Ranking antibody variants against a DUF7480 protein

The surface covered by this antibody Fv lies on a DUF7480 domain-containing protein from Enterobacterales. It is built mostly from loops, with short helical turns and a few strand residues among them, and it mixes charged, polar and hydrophobic side chains.

Target sequence: MVLRRGITRGMLLLASLLALTGCPGSGDRLRPDETTSVRRTANNEVCFAVHNAQDYQPVFISINPRAIPPSKQKYFLRPPLTVKDAQLCIPSSFYTFASDGQFIVKYILKSRTQSVPTRSVVVGVEVSKGEIYAFPLANNEITR

Starting antibody: VH: QVQLQESGPGLVKPSQTLSLTCSFSGFSATNSNYLIGWIRQPSGKGLEWLAYIYLDGEKHYNPSLKSRLTISKDTSKNQVSLKITSVTAADTAVYFCARGNFFQFDYWGQGTLVTVSS VL: DIQMTQSTSSLSASVGDRVTITCRASQRIETAVAWYQQKPGKAVKLLIYYDVVLASGVPSRFSGSGSGTDYTLTISSLQQEDFATYFCQQSQNDRYTFGQGTKLEIK

Predicted starting complex, target first:
């Protein structure tokens, strides 16, 4: 799938493609979202894989049932959570994915020691009969 | 690309109602995660938030001005309007509309100057 | 309402300087602080959100820091295009308040 609208010609022209990909301000000015996998541990934590974790740690997290209106959504700055062993795990004391249904989890990771871009991650999480898995979110639920 | 543009009367006499329109494009008017806010700036002064409306219709007003403000949207025209009743010279300012979410405004219009003068 | 105070209304600096602009809240902020850049004749631009996150397309020489009541915007190596007015903003209790602005003038 061509991610840029106007890339059809085949130019290809490598320099042309680079010029088209560098347009600042075309869309949200917020960081584009990554996504990742989710699993439940034996200790009933919900953990998200963090690829290329290095020293990134969370500076923001938002966890809400999918149906919650934007004005009612809850979030935490500087959450008491840690990326460890390439995972960000949510203990049940922080948030309980208690009932069957769909949730949206968004977090922002920032490197502690380096001047590198923050990473924004959004995951659709579904709980069904004790199982948990990621599902695709709608286009208006993702920053691109 | 995301764009917002304010339109207004330029000059308004004291005690009249000031009407402003924000026209926007480049994002879906049905995306309920966005809001449109109104912010004003008197000459040489700071910014003052007036109101915002989520694109699903939920409205919020600056409490110090709430009795004079009405915000509304017209989704079919991609427009948000603000009315300010009973204006005085203190309402002279540049008026901006801006798109945002709950926390911040990521795109702003260029602003439109409104002068309240007899 | 939480008032945001930028104690310096105007600041002069040279290209290449490190510049720090401060913003103080009248109460502890439990939500988020954002920073904006305003140039004459141009739309206001978001620089920093969630206290510390750079908006897309903002150069890495900009950074935000702070917590509680004290917040700063830092430009690590001032460039000619950074000549502008800078505002902080808080969003607690569905209410937005802005600092009065700090005008950065290049000498």
């Amino acid at each position: 799938m061509v991610l840029r609208r106007g890339i059809t010609r085949g130019m290809l022209l490598l320099a042309s493609l680079l010029a088209l990909t560098g347009c600042p301000g075309s869309g949200d000015r917020l960081r584009p979202d990554e996504t990742t996998s989710v699993r439940r541990t034996a200790n009933n934590e919900v953990c998200f894989a963090v690829h290329n974790a290095q020293d990134y740690q969370p500076v923001f997290i938002s966890i809400n049932p999918r149906a919650i209106p934007p004005s009612k959504q809850k979030y935490f700055l500087r959450p008491p959570l840690t990326v460890k062993d390439a995972q960000l795990c949510i203990p049940s004391s922080f948030y309980t994915f208690a009932s069957d249904g769909q949730f949206i989890v968004k977090y922002i990771l920032k490197s502690r020691t380096q001047s590198v871009p923050t990473r924004s991650v959004v995951v659709g999480v579904e709980v069904s009969k004790g199982e948990i898995y990621a599902f695709p979110l709608a286009n208006n639920e993702i920053t691109r | 690309q995301v764009q917002l543009q304010e339109s207004g009367p330029g000059l308004v006499k004291p005690s009249q109602t000031l009407s402003l329109t924000c026209s926007f494009s480049g994002f879906s008017a049905t995306n309920s995660n966005y809001l449109i806010g109104w912010i004003r700036q008197p000459s040489g002064k700071g910014l003052e938030w007036l109101a915002y409306i989520y694109l699903d219709g939920e409205k919020h007003y600056n409490p110090s001005l709430k009795s004079r403000l009405t915000i509304s949207k017209d989704t079919s025209k991609n427009q948000v309007s603000l009315k300010i009743t009973s204006v005085t010279a203190a309402d002279t300012a540049v008026y901006f509309c801006a798109r945002g979410n709950f926390f911040q405004f990521d795109y702003w219009g260029q602003g439109t100057l409104v002068t309240v003068s007899s | 309402d939480i008032q945001m105070t930028q104690s310096t209304s105007s600041l002069s600096a040279s290209v290449g300087d490190r510049v720090t602009i401060t913003c103080r809240a009248s109460q502890r902020i439990e939500t988020a602080v954002a920073w904006y850049q305003q140039k004459p004749g141009k739309a206001v631009k978001l620089l920093i959100y969630y206290d510390v996150v750079l908006a897309s397309g903002v150069p890495s020489r900009f950074s935000g820091s702070g917590s509680g009541t004290d917040y700063t915007l830092t430009i690590s190596s001032l460039q000619q295009e950074d000549f502008a007015t800078y505002f902080c903003q808080q969003s607690q209790n569905d209410r937005y308040t802005f600092g009065q602005g700090t005008k950065l003038e290049i000498k």

Residues are numbered sequentially along each chain, not by an antibody scheme. All structures and outcomes here are computed predictions, and none has been checked in the laboratory. Each mutant is made from, and compared with, the best design so far, called the reference. The first reference is the starting antibody.

1. Problem: What happens with light-chain A32K + V52Y, in CDR-L1 and CDR-L2? Solution: Predicted binding is reduced. The pair adds a positive charge and an aromatic ring where there were small hydrophobic side chains. Neither the reference nor the mutant can be placed reliably on the target, so contacts cannot explain the loss. Both mutations are dropped.

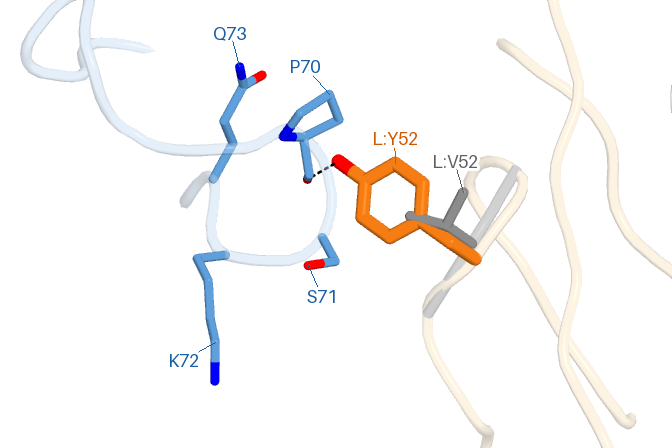
Light-chain V52Y with target Pro70 to Gln73, the old binder laid onto the new pose, showing the old side chain in gray, the new one in orange and target residues in blue. These views use one predicted model apiece and draw its polar contacts as dashes; the text follows the consensus of the predictions, so the two can differ.

2. Problem: How does the antibody fare with heavy-chain S32W + light-chain V53H, in CDR-H1 and CDR-L2? Solution: Predicted binding is essentially unchanged. Both positions gain a ring, but the binding mode is uncertain before and after, so no contact can be assigned to either. The reference stays.

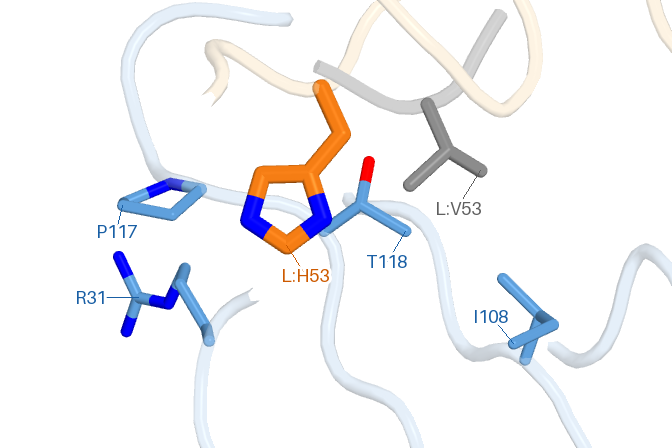
Light-chain V53H with target Arg31, Ile108, Pro117 and Thr118.

3. Problem: What is the effect of heavy-chain E58L + light-chain A55Y, in CDR-H2 and CDR-L2? Solution: The pair reduces predicted binding and is discarded. One mutation trades an acid for a hydrophobic side chain, and the other adds considerable bulk. With no trustworthy pose and neither mutation tried alone, the cause remains open.

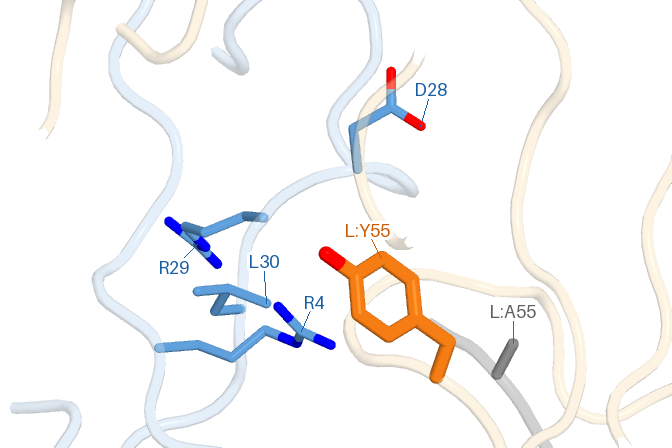
Light-chain A55Y with target Arg4, Asp28, Arg29 and Leu30.

4. Problem: What does heavy-chain S32Y do in CDR-H1? Solution: It leaves predicted binding about the same. Replacing the small serine with tyrosine does not settle how the antibody sits on the target, and the starting design remains the reference.

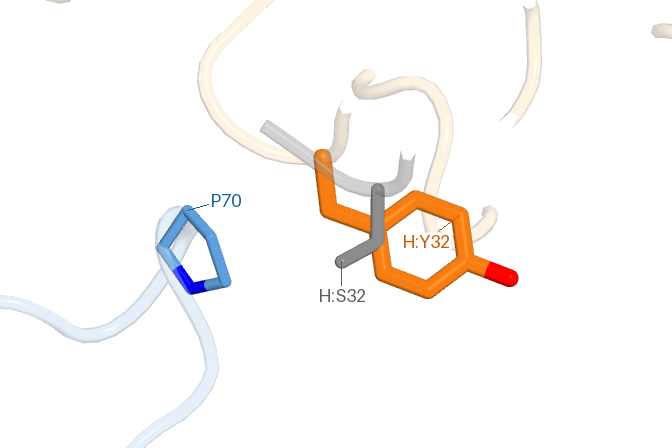
Heavy-chain S32Y with target Pro70.

5. Problem: What follows from light-chain Y49D, in the framework beside CDR-L2? Solution: Predicted binding is reduced, so the tyrosine stays. Losing aromatic surface or gaining a negative charge could be responsible, but neither complex is modelled confidently enough to tell.

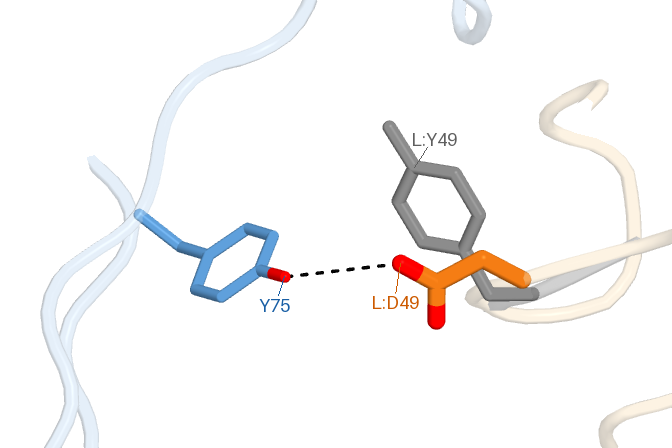
Light-chain Y49D with target Tyr75, the old binder laid onto the new pose.

6. Problem: How does heavy-chain F102K, in CDR-H3, compare with the reference? Solution: Predicted binding is greatly improved, and this mutant becomes the reference. With phenylalanine there is no reliable pose. With lysine there is one, in which the new side chain hydrogen-bonds to the backbone of target Ser71 and Gln73 and lies against target Tyr75. A short target helix ends here, and exposed carbonyl oxygens at a helix end are natural partners for a positive charge. The lysine plausibly anchors the loop in a way that phenylalanine, with no side-chain donor, cannot.

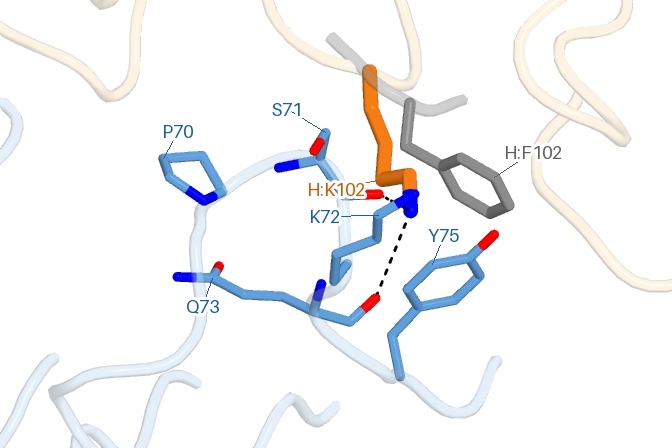
Heavy-chain F102K with target Pro70 to Gln73 and Tyr75.

7. Problem: What happens with heavy-chain K102Q at the same CDR-H3 position? Solution: This mutation reduces predicted binding. Glutamine hydrogen-bonds to the backbone of target Pro70, but gives up lysine's bonds to target Ser71 and Gln73 and its contact with Tyr75. A shorter, neutral donor appears to serve this site less well. Lysine is kept.

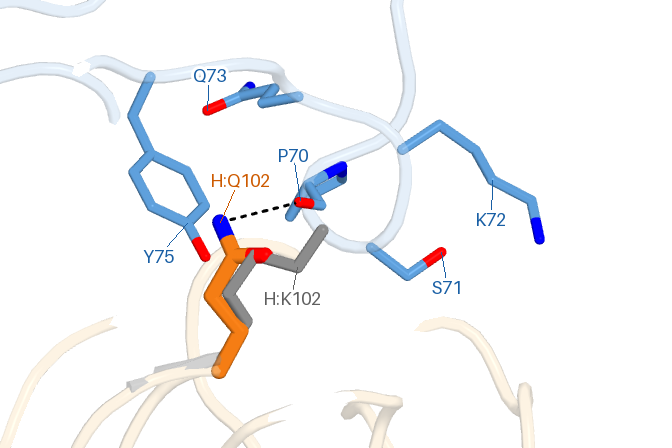
Heavy-chain K102Q with target Pro70 to Gln73 and Tyr75.

8. Problem: What is the effect of heavy-chain N31V, in CDR-H1? Solution: Predicted binding is effectively unchanged. Valine rests against target Asn140 as asparagine does, but loses the hydrogen bond to that residue's backbone. Heavy-chain Asn33 loses its bond to the same backbone, which suggests that these bonds add little net benefit. The reference is retained.

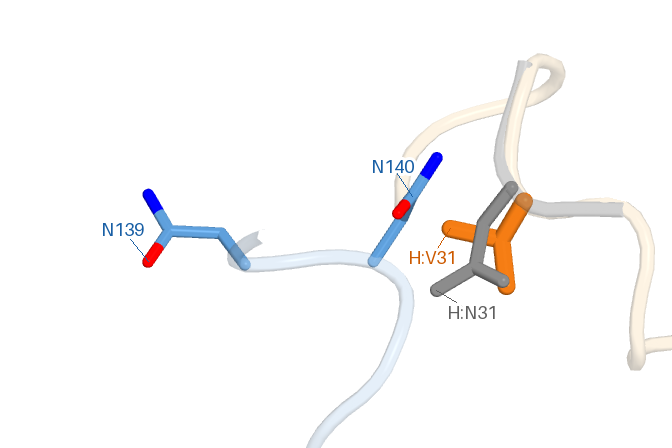
Heavy-chain N31V with target Asn139 and Asn140.

9. Problem: How does the antibody fare with heavy-chain S32Y + Q104F, in CDR-H1 and CDR-H3? Solution: Predicted binding improves by a wide margin, and both mutations enter the reference. Heavy-chain Gln104 only grazes target Leu30, whereas phenylalanine packs against it, a good hydrophobic match. Heavy-chain position 32 makes only slight contact with target Pro70 as either serine or tyrosine, and heavy-chain Asn33 loses its bond to the target Asn140 backbone. The contacts point toward Q104F, but it is never tried alone, and S32Y alone was tried in a different background. The credit belongs to the pair.

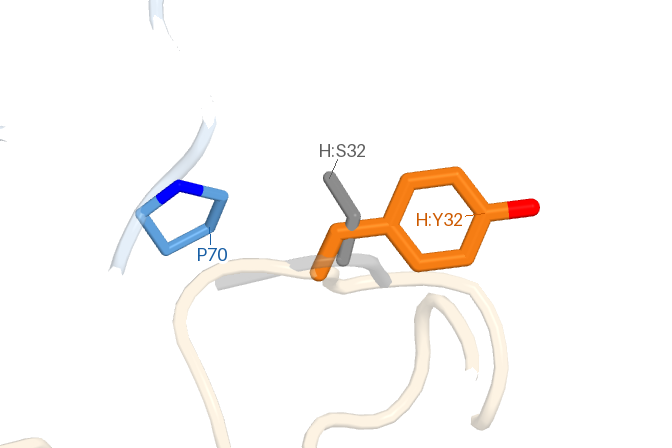
Heavy-chain S32Y with target Pro70.

10. Problem: What follows from heavy-chain Y54Q + light-chain V52P, in CDR-H2 and CDR-L2? Solution: Predicted binding is sharply reduced, and neither mutation is kept. Heavy-chain Tyr54 covers target Pro70 and Ser71, while glutamine scarcely reaches Pro70. The light-chain proline keeps valine's contact with target Lys110 but loses target Val59, and light-chain Val53 comes away from target Ile108. New hydrogen bonds from heavy-chain Asn31 and Tyr32 to the backbone of target Ile142 and Asn140, respectively, do not compensate. Lost packing is the likely cause, though the share of each mutation is unknown.

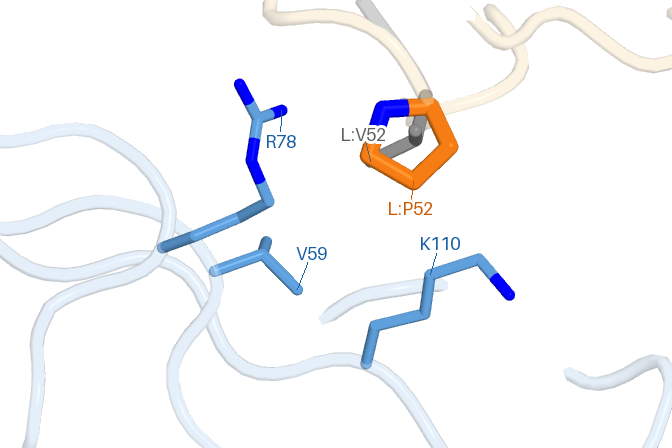
Light-chain V52P with target Val59, Arg78 and Lys110.

11. Problem: What does heavy-chain Y54W do in CDR-H2? Solution: Predicted binding stays about level. Tryptophan covers target Pro70 and Ser71 just as tyrosine does, so either ring seems to suit the proline. Heavy-chain Asn33 regains its bond to the target Asn140 backbone and heavy-chain Lys102 picks up packing against target Tyr75, with no clear net gain. Tyrosine remains in the reference.

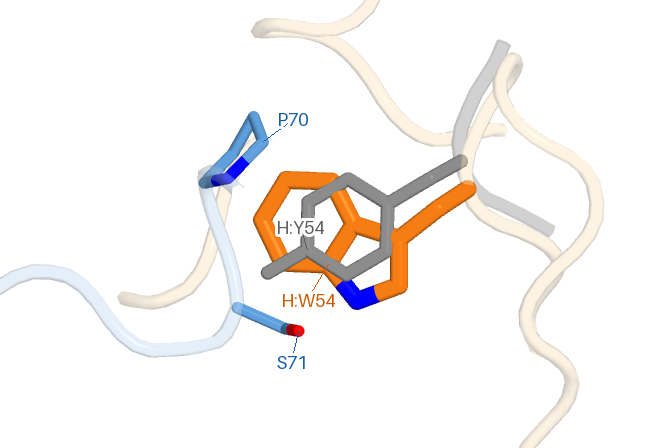
Heavy-chain Y54W with target Pro70 and Ser71.

12. Problem: How does heavy-chain K102R, in CDR-H3, compare? Solution: There is no appreciable change in predicted binding, and lysine stays. Where lysine bonds to the backbone of target Ser71 and Gln73, arginine bonds to that of Pro70 and Gln73 and leans on target Tyr75. Taken with the phenylalanine and glutamine results, this suggests that a long, positively charged donor matters more than exactly which carbonyls it reaches.

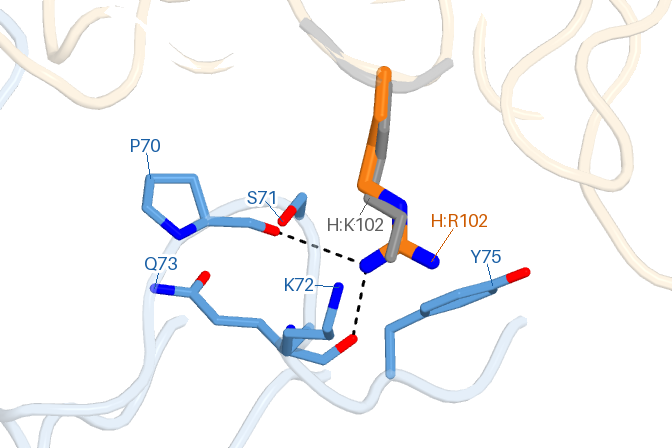
Heavy-chain K102R with target Pro70 to Gln73 and Tyr75.

13. Problem: What happens with heavy-chain D56I, in CDR-H2? Solution: The mutation improves predicted binding and joins the reference. Aspartate hardly meets target Pro70, while isoleucine packs against its nonpolar ring. Heavy-chain Tyr32 now also settles against that proline and hydrogen-bonds to the backbone of target Ala67 and Ile68. In exchange, packing is lost between heavy-chain Asn31 and target Asn140, and between heavy-chain Tyr107 and target Asp28 and Arg29. The closer fit around the proline probably outweighs those losses.

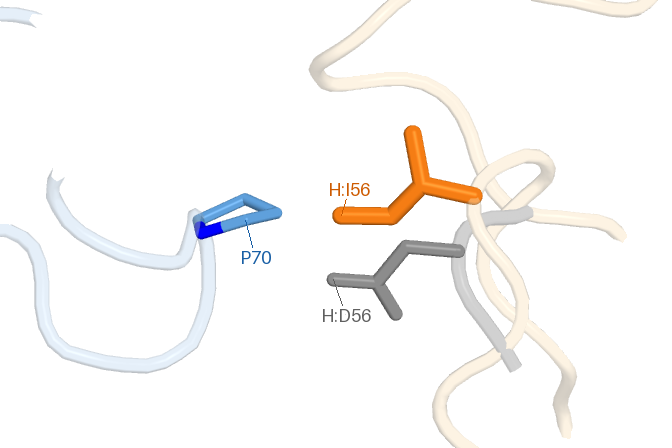
Heavy-chain D56I with target Pro70.

14. Problem: What is the effect of light-chain D51L + S56L, both in CDR-L2? Solution: Predicted binding is roughly unchanged, so the reference stands. D51L replaces a salt bridge to target Arg78 with a glancing contact, although the backbone of light-chain Gly66 gains a hydrogen bond to that arginine. S56L keeps the packing and the backbone-to-backbone bond with target Arg29, loses another hydrogen bond to it, and adds packing against target Arg31. These gains and losses may cancel, or each may simply be small.

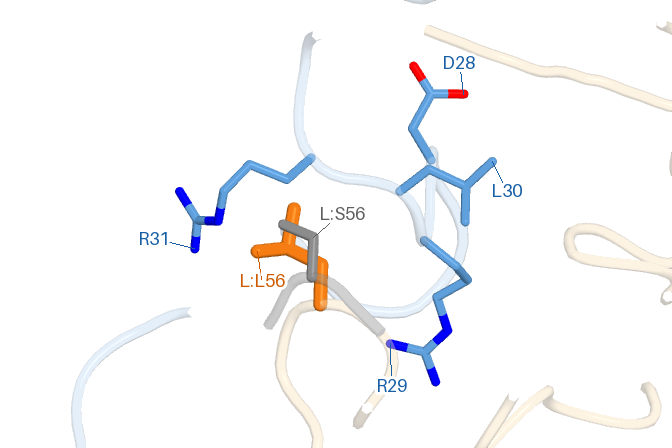
Light-chain S56L with target Asp28, Arg29, Leu30 and Arg31.

15. Problem: What does heavy-chain T30N do in CDR-H1? Solution: Predicted binding holds about steady. Both threonine and asparagine hydrogen-bond to target Asn140 through their own backbone, which probably explains why the side-chain swap matters little. Threonine is retained.

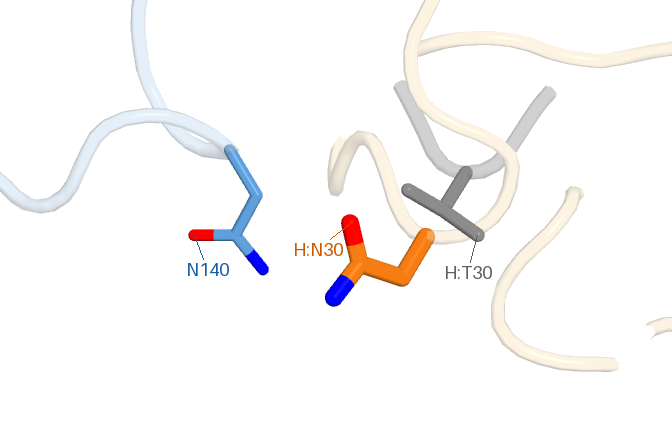
Heavy-chain T30N with target Asn140.

16. Problem: How does the antibody fare with heavy-chain Y32R, in CDR-H1? Solution: Predicted binding is about the same, and tyrosine stays. Arginine keeps the bonds to the backbone of target Ile68 and Asn140, but gives up the bond to Ala67 and the packing on Pro70, lying instead against target Asn140 and Glu141. Heavy-chain Thr30 and Asn31 lose their bonds to target Asn140, with Asn31 bonding to the target Ile142 backbone instead. Heavy-chain Tyr107 gains a bond to the target Gly27 backbone and contact with target Asp28. The two arrangements appear to be of similar value.

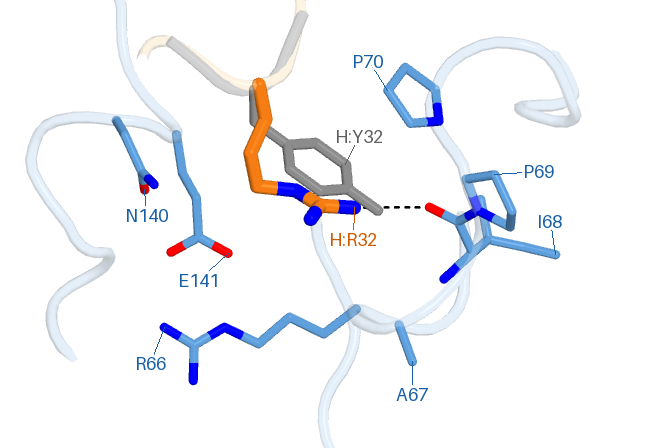
Heavy-chain Y32R with target Arg66 to Pro70, Asn140 and Glu141.

The best design overall is mutant 13, which carries heavy-chain S32Y + D56I + F102K + Q104F and the starting light chain. Its predicted binding is greatly improved over the start, and its interface is modelled with confidence.

Final antibody: VH: QVQLQESGPGLVKPSQTLSLTCSFSGFSATNYNYLIGWIRQPSGKGLEWLAYIYLIGEKHYNPSLKSRLTISKDTSKNQVSLKITSVTAADTAVYFCARGNKFFFDYWGQGTLVTVSS VL: DIQMTQSTSSLSASVGDRVTITCRASQRIETAVAWYQQKPGKAVKLLIYYDVVLASGVPSRFSGSGSGTDYTLTISSLQQEDFATYFCQQSQNDRYTFGQGTKLEIK

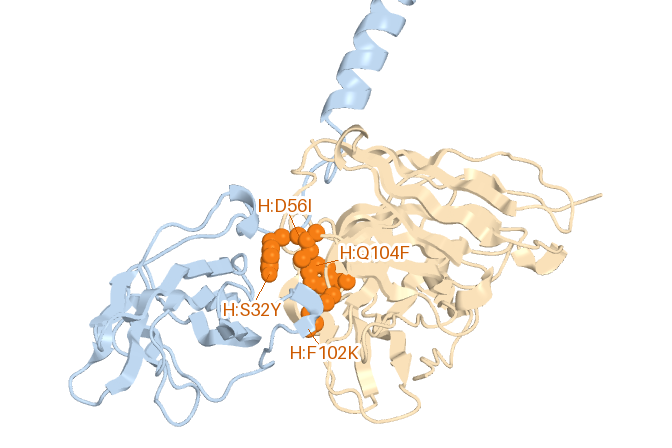
The whole final complex, with the target in pale blue, the binder in pale orange and the side chains that differ from the start as orange spheres.

What does this target want from a binder? The predictions favor a long, positively charged side chain at heavy-chain position 102, where lysine or arginine can bond to the target backbone between Pro70 and Gln73. They also favor nonpolar cover for target Pro70, with tyrosine or tryptophan at heavy-chain 54 and isoleucine over aspartate at heavy-chain 56. Phenylalanine at heavy-chain 104, against target Leu30, is favored together with tyrosine at heavy-chain 32, where arginine does about as well in the final design. Heavy-chain positions 30 and 31 tolerate the substitutions tried.

The modelled interface also includes a hydrophobic patch, where heavy-chain Phe103 and light-chain Tyr50, Val52 and Val53 between them meet target Val59, Phe60, Tyr75, Leu77 and Ile108. Salt bridges join heavy-chain Arg99 to target Asp28 and light-chain Asp51 to target Arg78, although the latter is lost in one double mutant without a clear predicted cost.

The predictions argue against phenylalanine or glutamine at heavy-chain 102, and against stripping away packing as heavy-chain Y54Q + light-chain V52P does. Light-chain Y49D, light-chain A32K + V52Y, and heavy-chain E58L + light-chain A55Y are also disfavored, though they were assessed only in the starting background, where the pose is uncertain.